# An antibody at the proline patch of a YCII-related protein

A proline sits in a helical stretch of the target, offering a binder a small nonpolar ring to lean against and a backbone carbonyl that can accept a hydrogen bond. The surrounding site includes several glutamates, an arginine and a short run of strand. The target is a YCII-related domain-containing protein from an uncultured Thermomicrobiales bacterium, possibly just one domain of it, and the binder is an antibody Fv.

Target sequence: MVLLMEARPSSRIGQDKEGVIGMALFAVVLEFSNDTERRGEVRPAHRQYLATLLEEGKLQQSGPFTDDTGALLIYDAADIAEVQEILSNDPYTPAGIIVGATIKEWNVVISRLEDKDKRP

Starting VH and VL sequences: VH: EVQLVESGGGLVQPGGSLRLSCAASGYTFRDNHYHWVRQAPGKGLEWIGGIYPNIGLTIFSPKFKGRFTISADTSKNTAYLQMNSLRAEDTAVYYCARRVSGKPGWYWGQGTLVTVSS VL: DIQMTQSPSSLSASVGDRVTITCRASSSIDRLFLHWYQQKPGKAPKLLIYSGSRLQSGVPSRFSGSRSGTDFTLTISSLQPEDFATYYCQQDYSKYTFGQGTKVEIK

Here is the predicted structure of the unmutated complex.
């Protein structure tokens, strides 16, 4: 399993130096506070922010866990410092909704996209 | 009852360094967010940055990134502002502030004066 | 990022006057993320109004906040002697930004 966890290359040939260099995927698990009323109040702004990130190509997927304790977000970013900046600009952050965050750079080895790239 | 007490201000020469402390009491330190704001004499409020101990996040206004660092020691219920390469324009009252859970807005300490002068 | 512009920079008014202070964000933000502070000389700022229009506990009802388009307004319906202060708006939609302040002086 170690070989399946290789770091994403920072110098992909198809990624020009015009502002996209060494991009990687980051899995972020957020833990939410118990203040569900406050979270519901801020949620529209949070989702609007995520929609902006999605349009900019900085967010790949996002969704709350089914037990309502947090969310998973997959960011496309240059490094962990950019992920932290993305989190710092999220309306949930100043609102105190995020009570825990785990950030892991993620090397995607097995993916449905990889399956679609295979030729018959 | 919540109290924030800033300390560590004083007179410092240009190019010097100074560490400010914000001691917190009356609540669980790691469950709160702490911010530094400065105010030059006769001027407005300027947010420097903050720390979110529970998620390990430190954030900065773009103006201050690089010269100042923010840290916290949860065992001492204290947040810190480390200021390096100080200039005369850094002369100000430095406030620490805390976000109140459940409501927007900050509660502020009384401030500590930093004077940067030859 | 989001800049906050207050107007006027200062004003003079008499006790009993209606005073209006305006704050404009450089990007459209929900009133939820706009707050007003009062600061008296030599004192730390004090929260007056949060989320555009909600009064902080202990704040007199003569203070009110509203929104019209991209403008947020703090109104003091009948100015009192203790209201001489500088007033700041603050946004917390994306990080934090204060307006430059509005000084209210007695004529």
């Amino acid at each position: 399993m170690v070989l399946l966890m290789e770091a994403r290359p920072s110098s992909r040939i198809g990624q020009d130096k015009e502002g996209v260099i060494g991009m990687a995927l980051f899995a972020v698990v957020l833990e939410f506070s118990n203040d569900t009323e406050r979270r519901g109040e801020v949620r529209p702004a949070h989702r609007q922010y995520l929609a902006t990130l999605l349009e900019e190509g900085k967010l790949q997927q996002s969704g709350p866990f089914t037990d309502d304790t947090g969310a998973l977000l997959i960011y496309d970013a240059a490094d962990i410092a950019e992920v932290q900046e993305i989190l710092s600009n999220d309306p949930y952050t100043p609102a105190g909704i995020i009570v825990g965050a785990t950030i892991k750079e993620w090397n995607v080895v097995i993916s449905r996209l990889e399956d679609k790239d295979k030729r018959p | 009852e919540v109290q924030l007490v800033e300390s560590g201000g004083g007179l410092v020469q240009p190019g010097g360094s100074l560490r400010l402390s914000c001691a917190a009491s009356g609540y669980t330190f790691r469950d709160n967010h702490y911010h530094w704001v400065r105010q030059a004499p006769g001027k407005g409020l300027e947010w420097i940055g903050g720390i979110y101990p529970n998620i390990g996040l430190t954030i900065f206004s773009p103006k201050f990134k690089g010269r100042f660092t923010i840290s916290a020691d949860t065992s001492k219920n204290t947040a810190y502002l480390q200021m390096n390469s100080l200039r005369a324009e850094d002369t100000a009252v430095y406030y620490c502030a805390r976000r109140v859970s459940g409501k927007p807005g900050w509660y502020w300490g009384q401030g500590t004066l930093v004077t940067v002068s030859s | 990022d989001i800049q906050m512009t207050q107007s006027p920079s200062s004003l003079s008014a008499s006790v009993g006057d209606r005073v209006t202070i305006t704050c404009r964000a450089s990007s459209s933000i929900d009133r939820l993320f706009l707050h007003w502070y009062q600061q008296k000389p030599g004192k730390a700022p004090k929260l007056l109004i949060y989320s555009g229009s909600r009064l902080q506990s202990g704040v007199p009802s003569r203070f009110s906040g509203s929104r019209s388009g991209t403008d947020f307004t703090l109104t003091i319906s009948s100015l009192q002697p203790e209201d001489f202060a500088t007033y700041y708006c603050q946004q917390d939609y994306s990080k934090y930004t204060f307006g430059q302040g509005t000084k209210v002086e007695i004529k």

Nothing here was measured: every structure and every outcome is a computed prediction. Antibody residues are labelled VH or VL and numbered sequentially along each chain, not by an antibody numbering scheme.

In the starting model, VL Tyr96 rested on that proline, target Pro94, while VH Arg99 hydrogen-bonded to its backbone. CDR-L1 lay against the helix carrying target Glu41, and CDR-H2 covered the strand from target Val99 to Ala101. Each mutant was built on, and compared with, the baseline, meaning the best design up to that point.

## The proline and the neighbouring helix

The first mutant combined VL leucine 32 to phenylalanine with VL aspartate 92 to tyrosine, and the modelled interface improved. In CDR-L3, Asp92 had only grazed target Pro94, whereas the tyrosine lay against both Pro94 and Ala95, a nonpolar patch that plausibly suits a ring better than a carboxylate. In CDR-L1, Phe32 kept the leucine's contact with target Glu41 but lost the one with Val42. Neither substitution was tested alone, so the credit cannot be divided. Both entered the baseline.

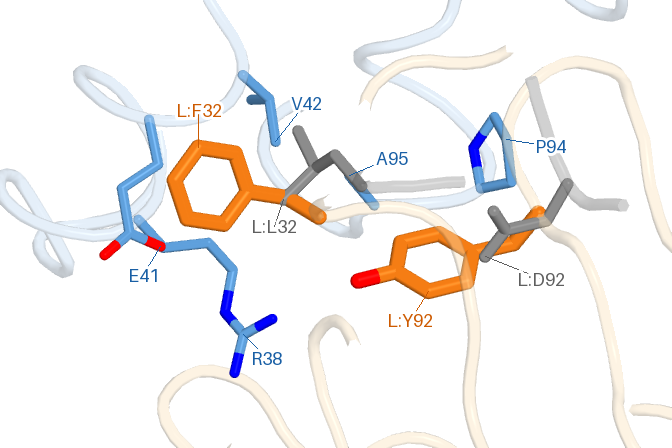
VL aspartate 92 to tyrosine and leucine 32 to phenylalanine, with old side chains in gray, new ones in orange, and target Arg38, Glu41, Val42, Pro94 and Ala95 in blue. In every panel, a dashed line is a polar contact in that particular model; a bond that most other predictions lack is treated as absent in the text.

Changing VH lysine 103 to serine, in CDR-H3, gave a better predicted binder and was carried forward. Both side chains merely brushed target Arg38, so no new contact explains the gain. Removing a positive charge from the vicinity of that arginine may have eased some repulsion.

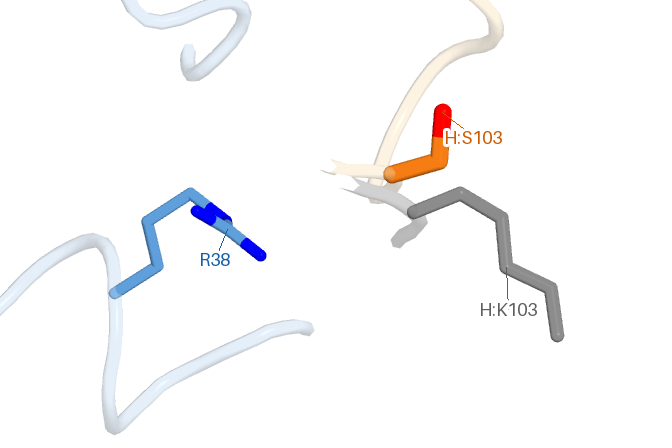
VH lysine 103 to serine, beside target Arg38.

## The light-chain loops

The mutant with VL tyrosine 93 to serine underperformed badly in silico and was dropped. This CDR-L3 tyrosine had rested against target Ala45, while serine made only glancing contact with target Asn89, Pro91 and Pro94. The short side chain probably could not span the gap to the alanine's methyl group.

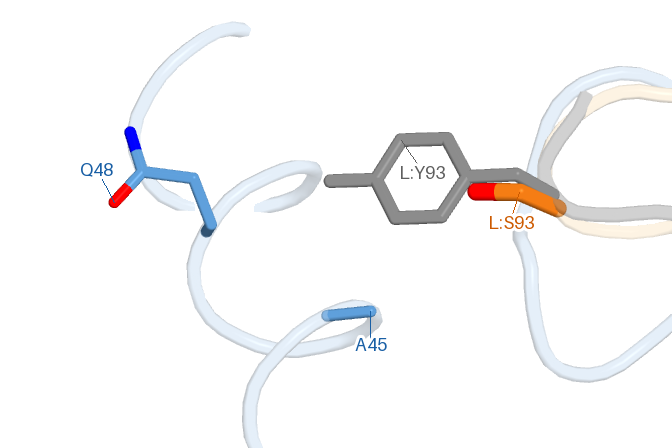
VL tyrosine 93 to serine, with target Ala45 and Gln48.

With VL lysine 95 to glycine, in the same loop, the modelled interface deteriorated sharply. The lysine had formed a salt bridge with target Glu85 and leaned on Ser88. Glycine did neither and scarcely reached target Pro94. Heavy-chain contacts also shifted, but the missing charge pair was a likely cause, and the lysine stayed.

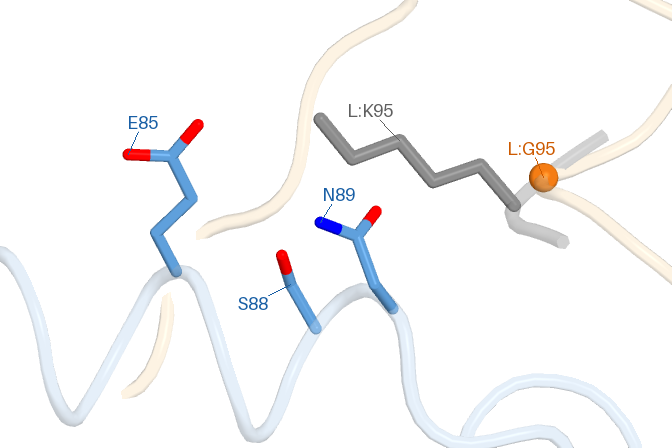
VL lysine 95 to glycine, with target Glu85, Ser88 and Asn89.

In CDR-L1, VL phenylalanine 32 to lysine produced a far poorer predicted binder. The phenylalanine had lain against target Glu41, so a salt bridge might have seemed within reach, but the mutant could not be placed reliably on the target. Since both leucine and phenylalanine had been accommodated, this position may need a nonpolar surface against the glutamate's carbon chain more than an opposite charge. Phe32 was retained.

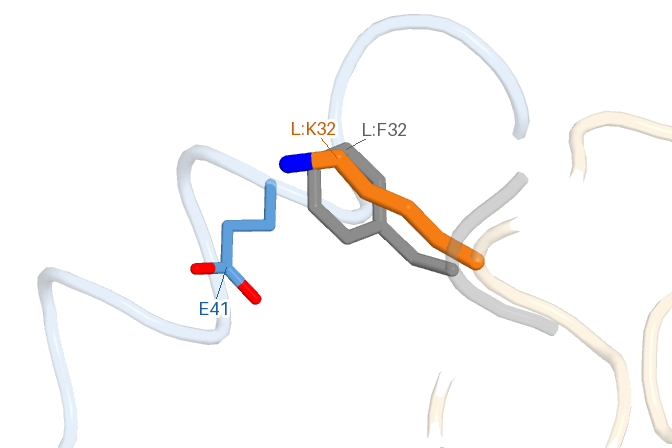
VL phenylalanine 32 to lysine, beside target Glu41.

Nearby, VL aspartate 30 to glycine underperformed by a wide margin in silico and was discarded. The aspartate had only skimmed target Pro44 and Ala45, and glycine made no lasting contact, a difference too small to explain the result. Farther away, VH Ile55 lost target Val99, and VH Arg99 lost its hydrogen bond to the backbone of target Ala95. A more flexible CDR-L1 may have altered how the whole Fv sat.

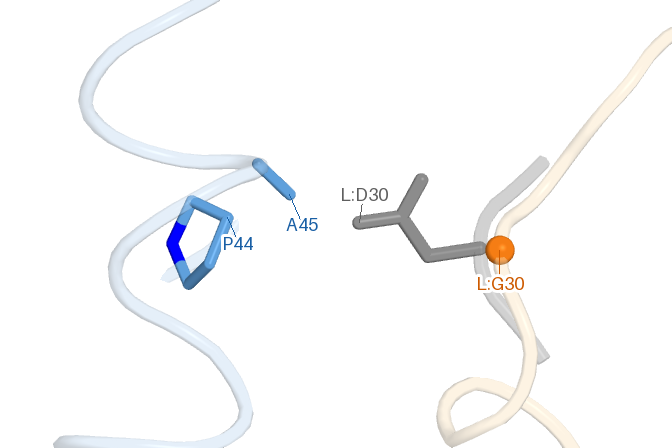
VL aspartate 30 to glycine, with target Pro44 and Ala45.

## The target strand and the loops around the proline

Pairing VH asparagine 54 to serine with VL tyrosine 92 to tryptophan made a much poorer predicted binder, and neither was kept. In CDR-H2, Asn54 had touched target Val99 and hydrogen-bonded to its backbone, while VL Tyr92 had covered target Pro94 and Ala95. The mutant gave no dependable model of the complex. Serine may have been too short for the hydrogen bond, or tryptophan too bulky for the patch, but the effects cannot be separated.

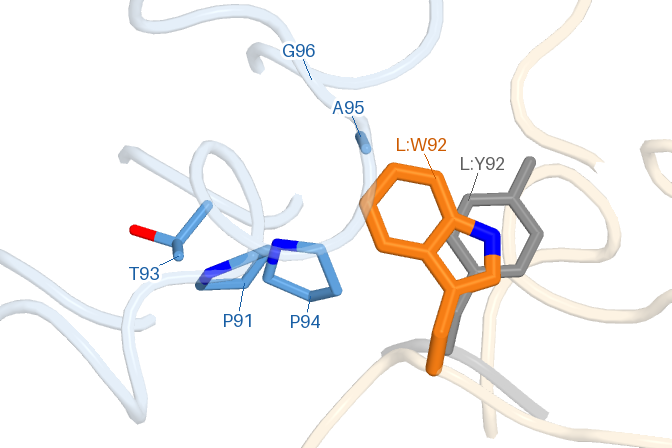
VL tyrosine 92 to tryptophan, laid onto the earlier design's pose, with target Pro91, Thr93, Pro94, Ala95 and Gly96.

After the substitution of VH isoleucine 55 to valine, in CDR-H2, the modelled interface deteriorated. Isoleucine had stretched across target Ile98, Val99, Gly100 and Ala101, but valine reached only Gly100 and Ala101. Losing a single carbon apparently left part of this nonpolar surface uncovered, and the baseline kept its isoleucine.

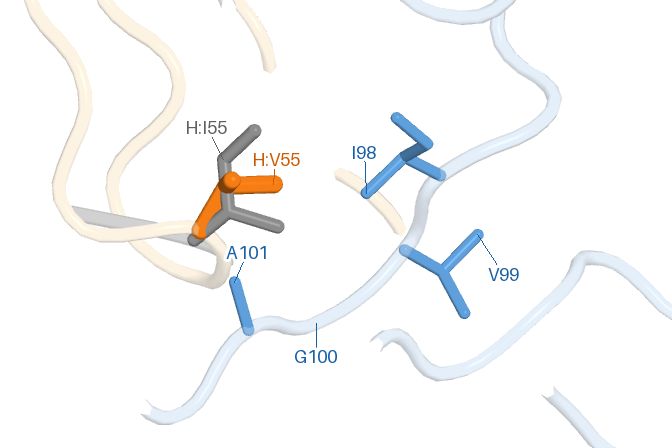
VH isoleucine 55 to valine, with target Ile98, Val99, Gly100 and Ala101.

In CDR-H3, VH glycine 105 to isoleucine outperformed the baseline in silico and was adopted. Neither residue made steady contact with the target, so the effect seems to have been indirect. VH Pro104 settled against target Arg38, while VH Arg99 no longer sat close to that like charge and gained a hydrogen bond to the backbone of target Thr93. The backbone of VH Gly56 also bonded to target Gln84, although VH Asn54 and Ile55 lost their packing against target Val99. A branched residue in place of glycine may have steadied the loop in a useful shape.

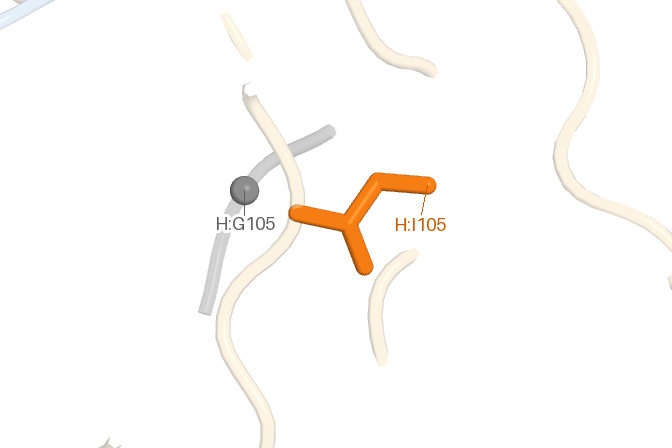
VH glycine 105 to isoleucine, with no target residue near enough to be drawn.

VH isoleucine 55 to tyrosine came together with VL tyrosine 96 to isoleucine, and this mutant was a far poorer predicted binder. VH Ile55 had covered target Ile98, Gly100 and Ala101, and VL Tyr96 in CDR-L3 had both pressed against target Pro94 and hydrogen-bonded to its backbone. No trustworthy arrangement emerged for the mutant. An isoleucine side chain cannot make that bond, and a tyrosine might crowd the strand, so either or both could have been responsible. Both were set aside.

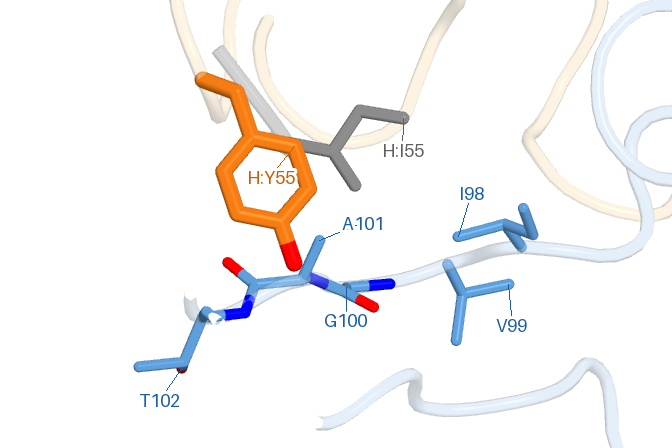
VH isoleucine 55 to tyrosine, laid onto the earlier design's pose, with target Ile98 through Thr102.

## The flanks of the site

VL aspartate 30 to phenylalanine, in CDR-L1, underperformed severely in silico and was not kept. The aspartate had made only faint contact with target Pro44 and Ala45, and the mutant's position on the target was uncertain. With both glycine and a large ring faring poorly here, the aspartate may support the loop's shape or its polar surroundings, though the contacts do not settle this.

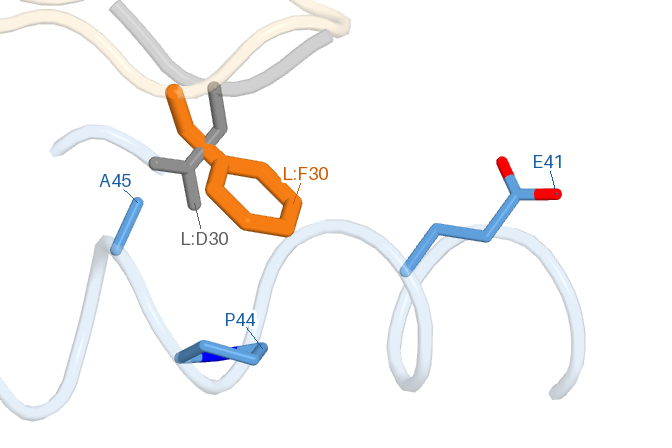
VL aspartate 30 to phenylalanine, with target Glu41, Pro44 and Ala45.

Changing VH serine 101 to glycine left predicted binding about level, and the baseline stood. This CDR-H3 serine had lightly touched target Gly96, Ile98 and Val99, and glycine still brushed Gly96 and Val99, suggesting that the side chain contributed little. Hydrogen bonds from VH Arg99 to target Thr93 and from VL Tyr93 to target Gln48 disappeared without evident cost.

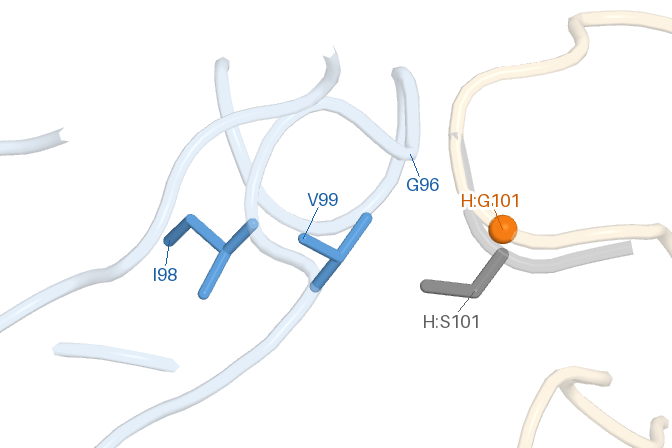
VH serine 101 to glycine, with target Gly96, Ile98 and Val99.

In CDR-H2, VH leucine 57 to tyrosine yielded a much poorer predicted binder and was dropped. Leucine had nestled against target Gln84, on a helix, whereas the mutant found no convincing way to sit on the target. The longer, rigid ring may not have fitted there.

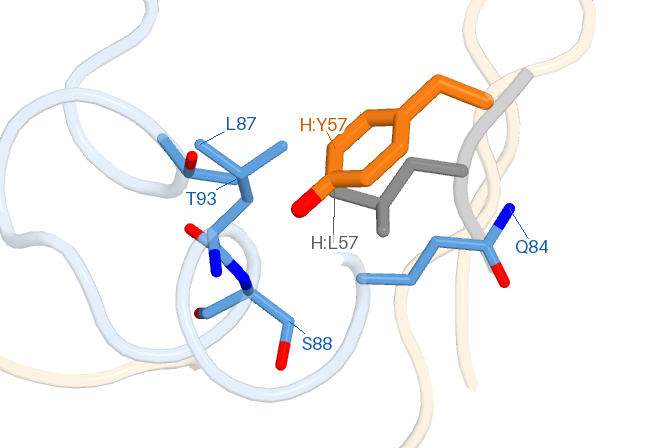
VH leucine 57 to tyrosine, with target Gln84, Leu87, Ser88 and Thr93.

With VL lysine 95 to threonine, in CDR-L3, the modelled interface deteriorated greatly, leaving the baseline unchanged. The salt bridge to target Glu85 vanished, threonine only grazed target Asn89 and Pro94, and VL Tyr93 lost its bond to target Gln48. Threonine and glycine differ widely in flexibility, so their shared lack of a long, positive side chain is the simpler explanation for both results.

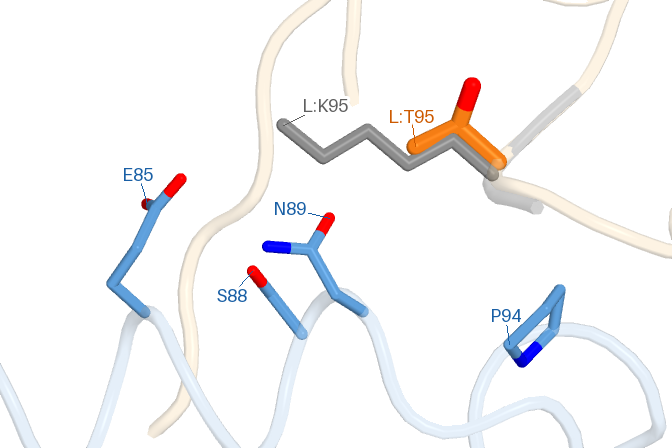
VL lysine 95 to threonine, with target Glu85, Ser88, Asn89 and Pro94.

## The whole interface

The best design overall carried VL Phe32, VL Tyr92, VH Ser103 and VH Ile105, and it was a far better predicted binder than the starting Fv.

Final VH and VL sequences: VH: EVQLVESGGGLVQPGGSLRLSCAASGYTFRDNHYHWVRQAPGKGLEWIGGIYPNIGLTIFSPKFKGRFTISADTSKNTAYLQMNSLRAEDTAVYYCARRVSGSPIWYWGQGTLVTVSS VL: DIQMTQSPSSLSASVGDRVTITCRASSSIDRFFLHWYQQKPGKAPKLLIYSGSRLQSGVPSRFSGSRSGTDFTLTISSLQPEDFATYYCQQYYSKYTFGQGTKVEIK

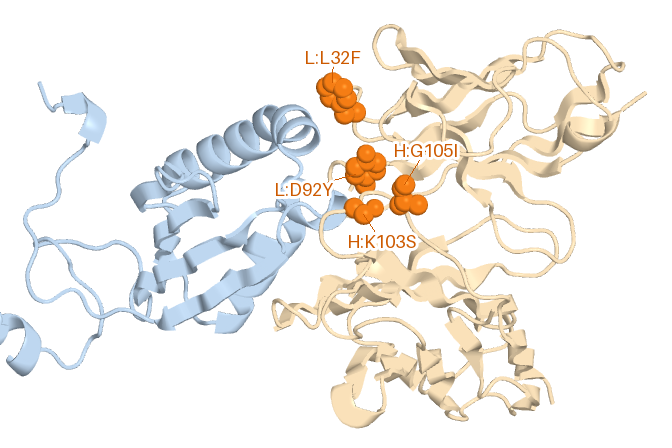
The final complex, with the target in pale blue, the binder in pale orange and the side chains that differ from the start as orange spheres.

The predictions favored aromatic cover around target Pro94, supplied by VL Tyr92 and Tyr96, together with hydrogen bonds to the nearby target backbone from VH Tyr52, VH Arg99 and VL Tyr96. They also favored rings along the helix bearing target Glu41 and Ala45, at VL Phe32, Phe33 and Tyr93. In CDR-H2, the preference was for medium-sized aliphatic side chains, with VH Ile55 on the strand and VH Leu57 against target Gln84.

Positive charge suited the models where it formed a salt bridge. The best-supported case was VL Lys95 with target Glu85, while the pairs between VH Lys65 and target Glu85, and between VL Arg54 and target Glu37 and Glu41, went untested. In CDR-H3, the predictions favored a small neutral residue at VH 103, near target Arg38, and isoleucine over glycine at VH 105. They argued against shortening VL Tyr93, VL Lys95 or VH Ile55, putting lysine at VL 32 or tyrosine at VH 57, and treating VL Asp30 as expendable just because it hardly touched the target.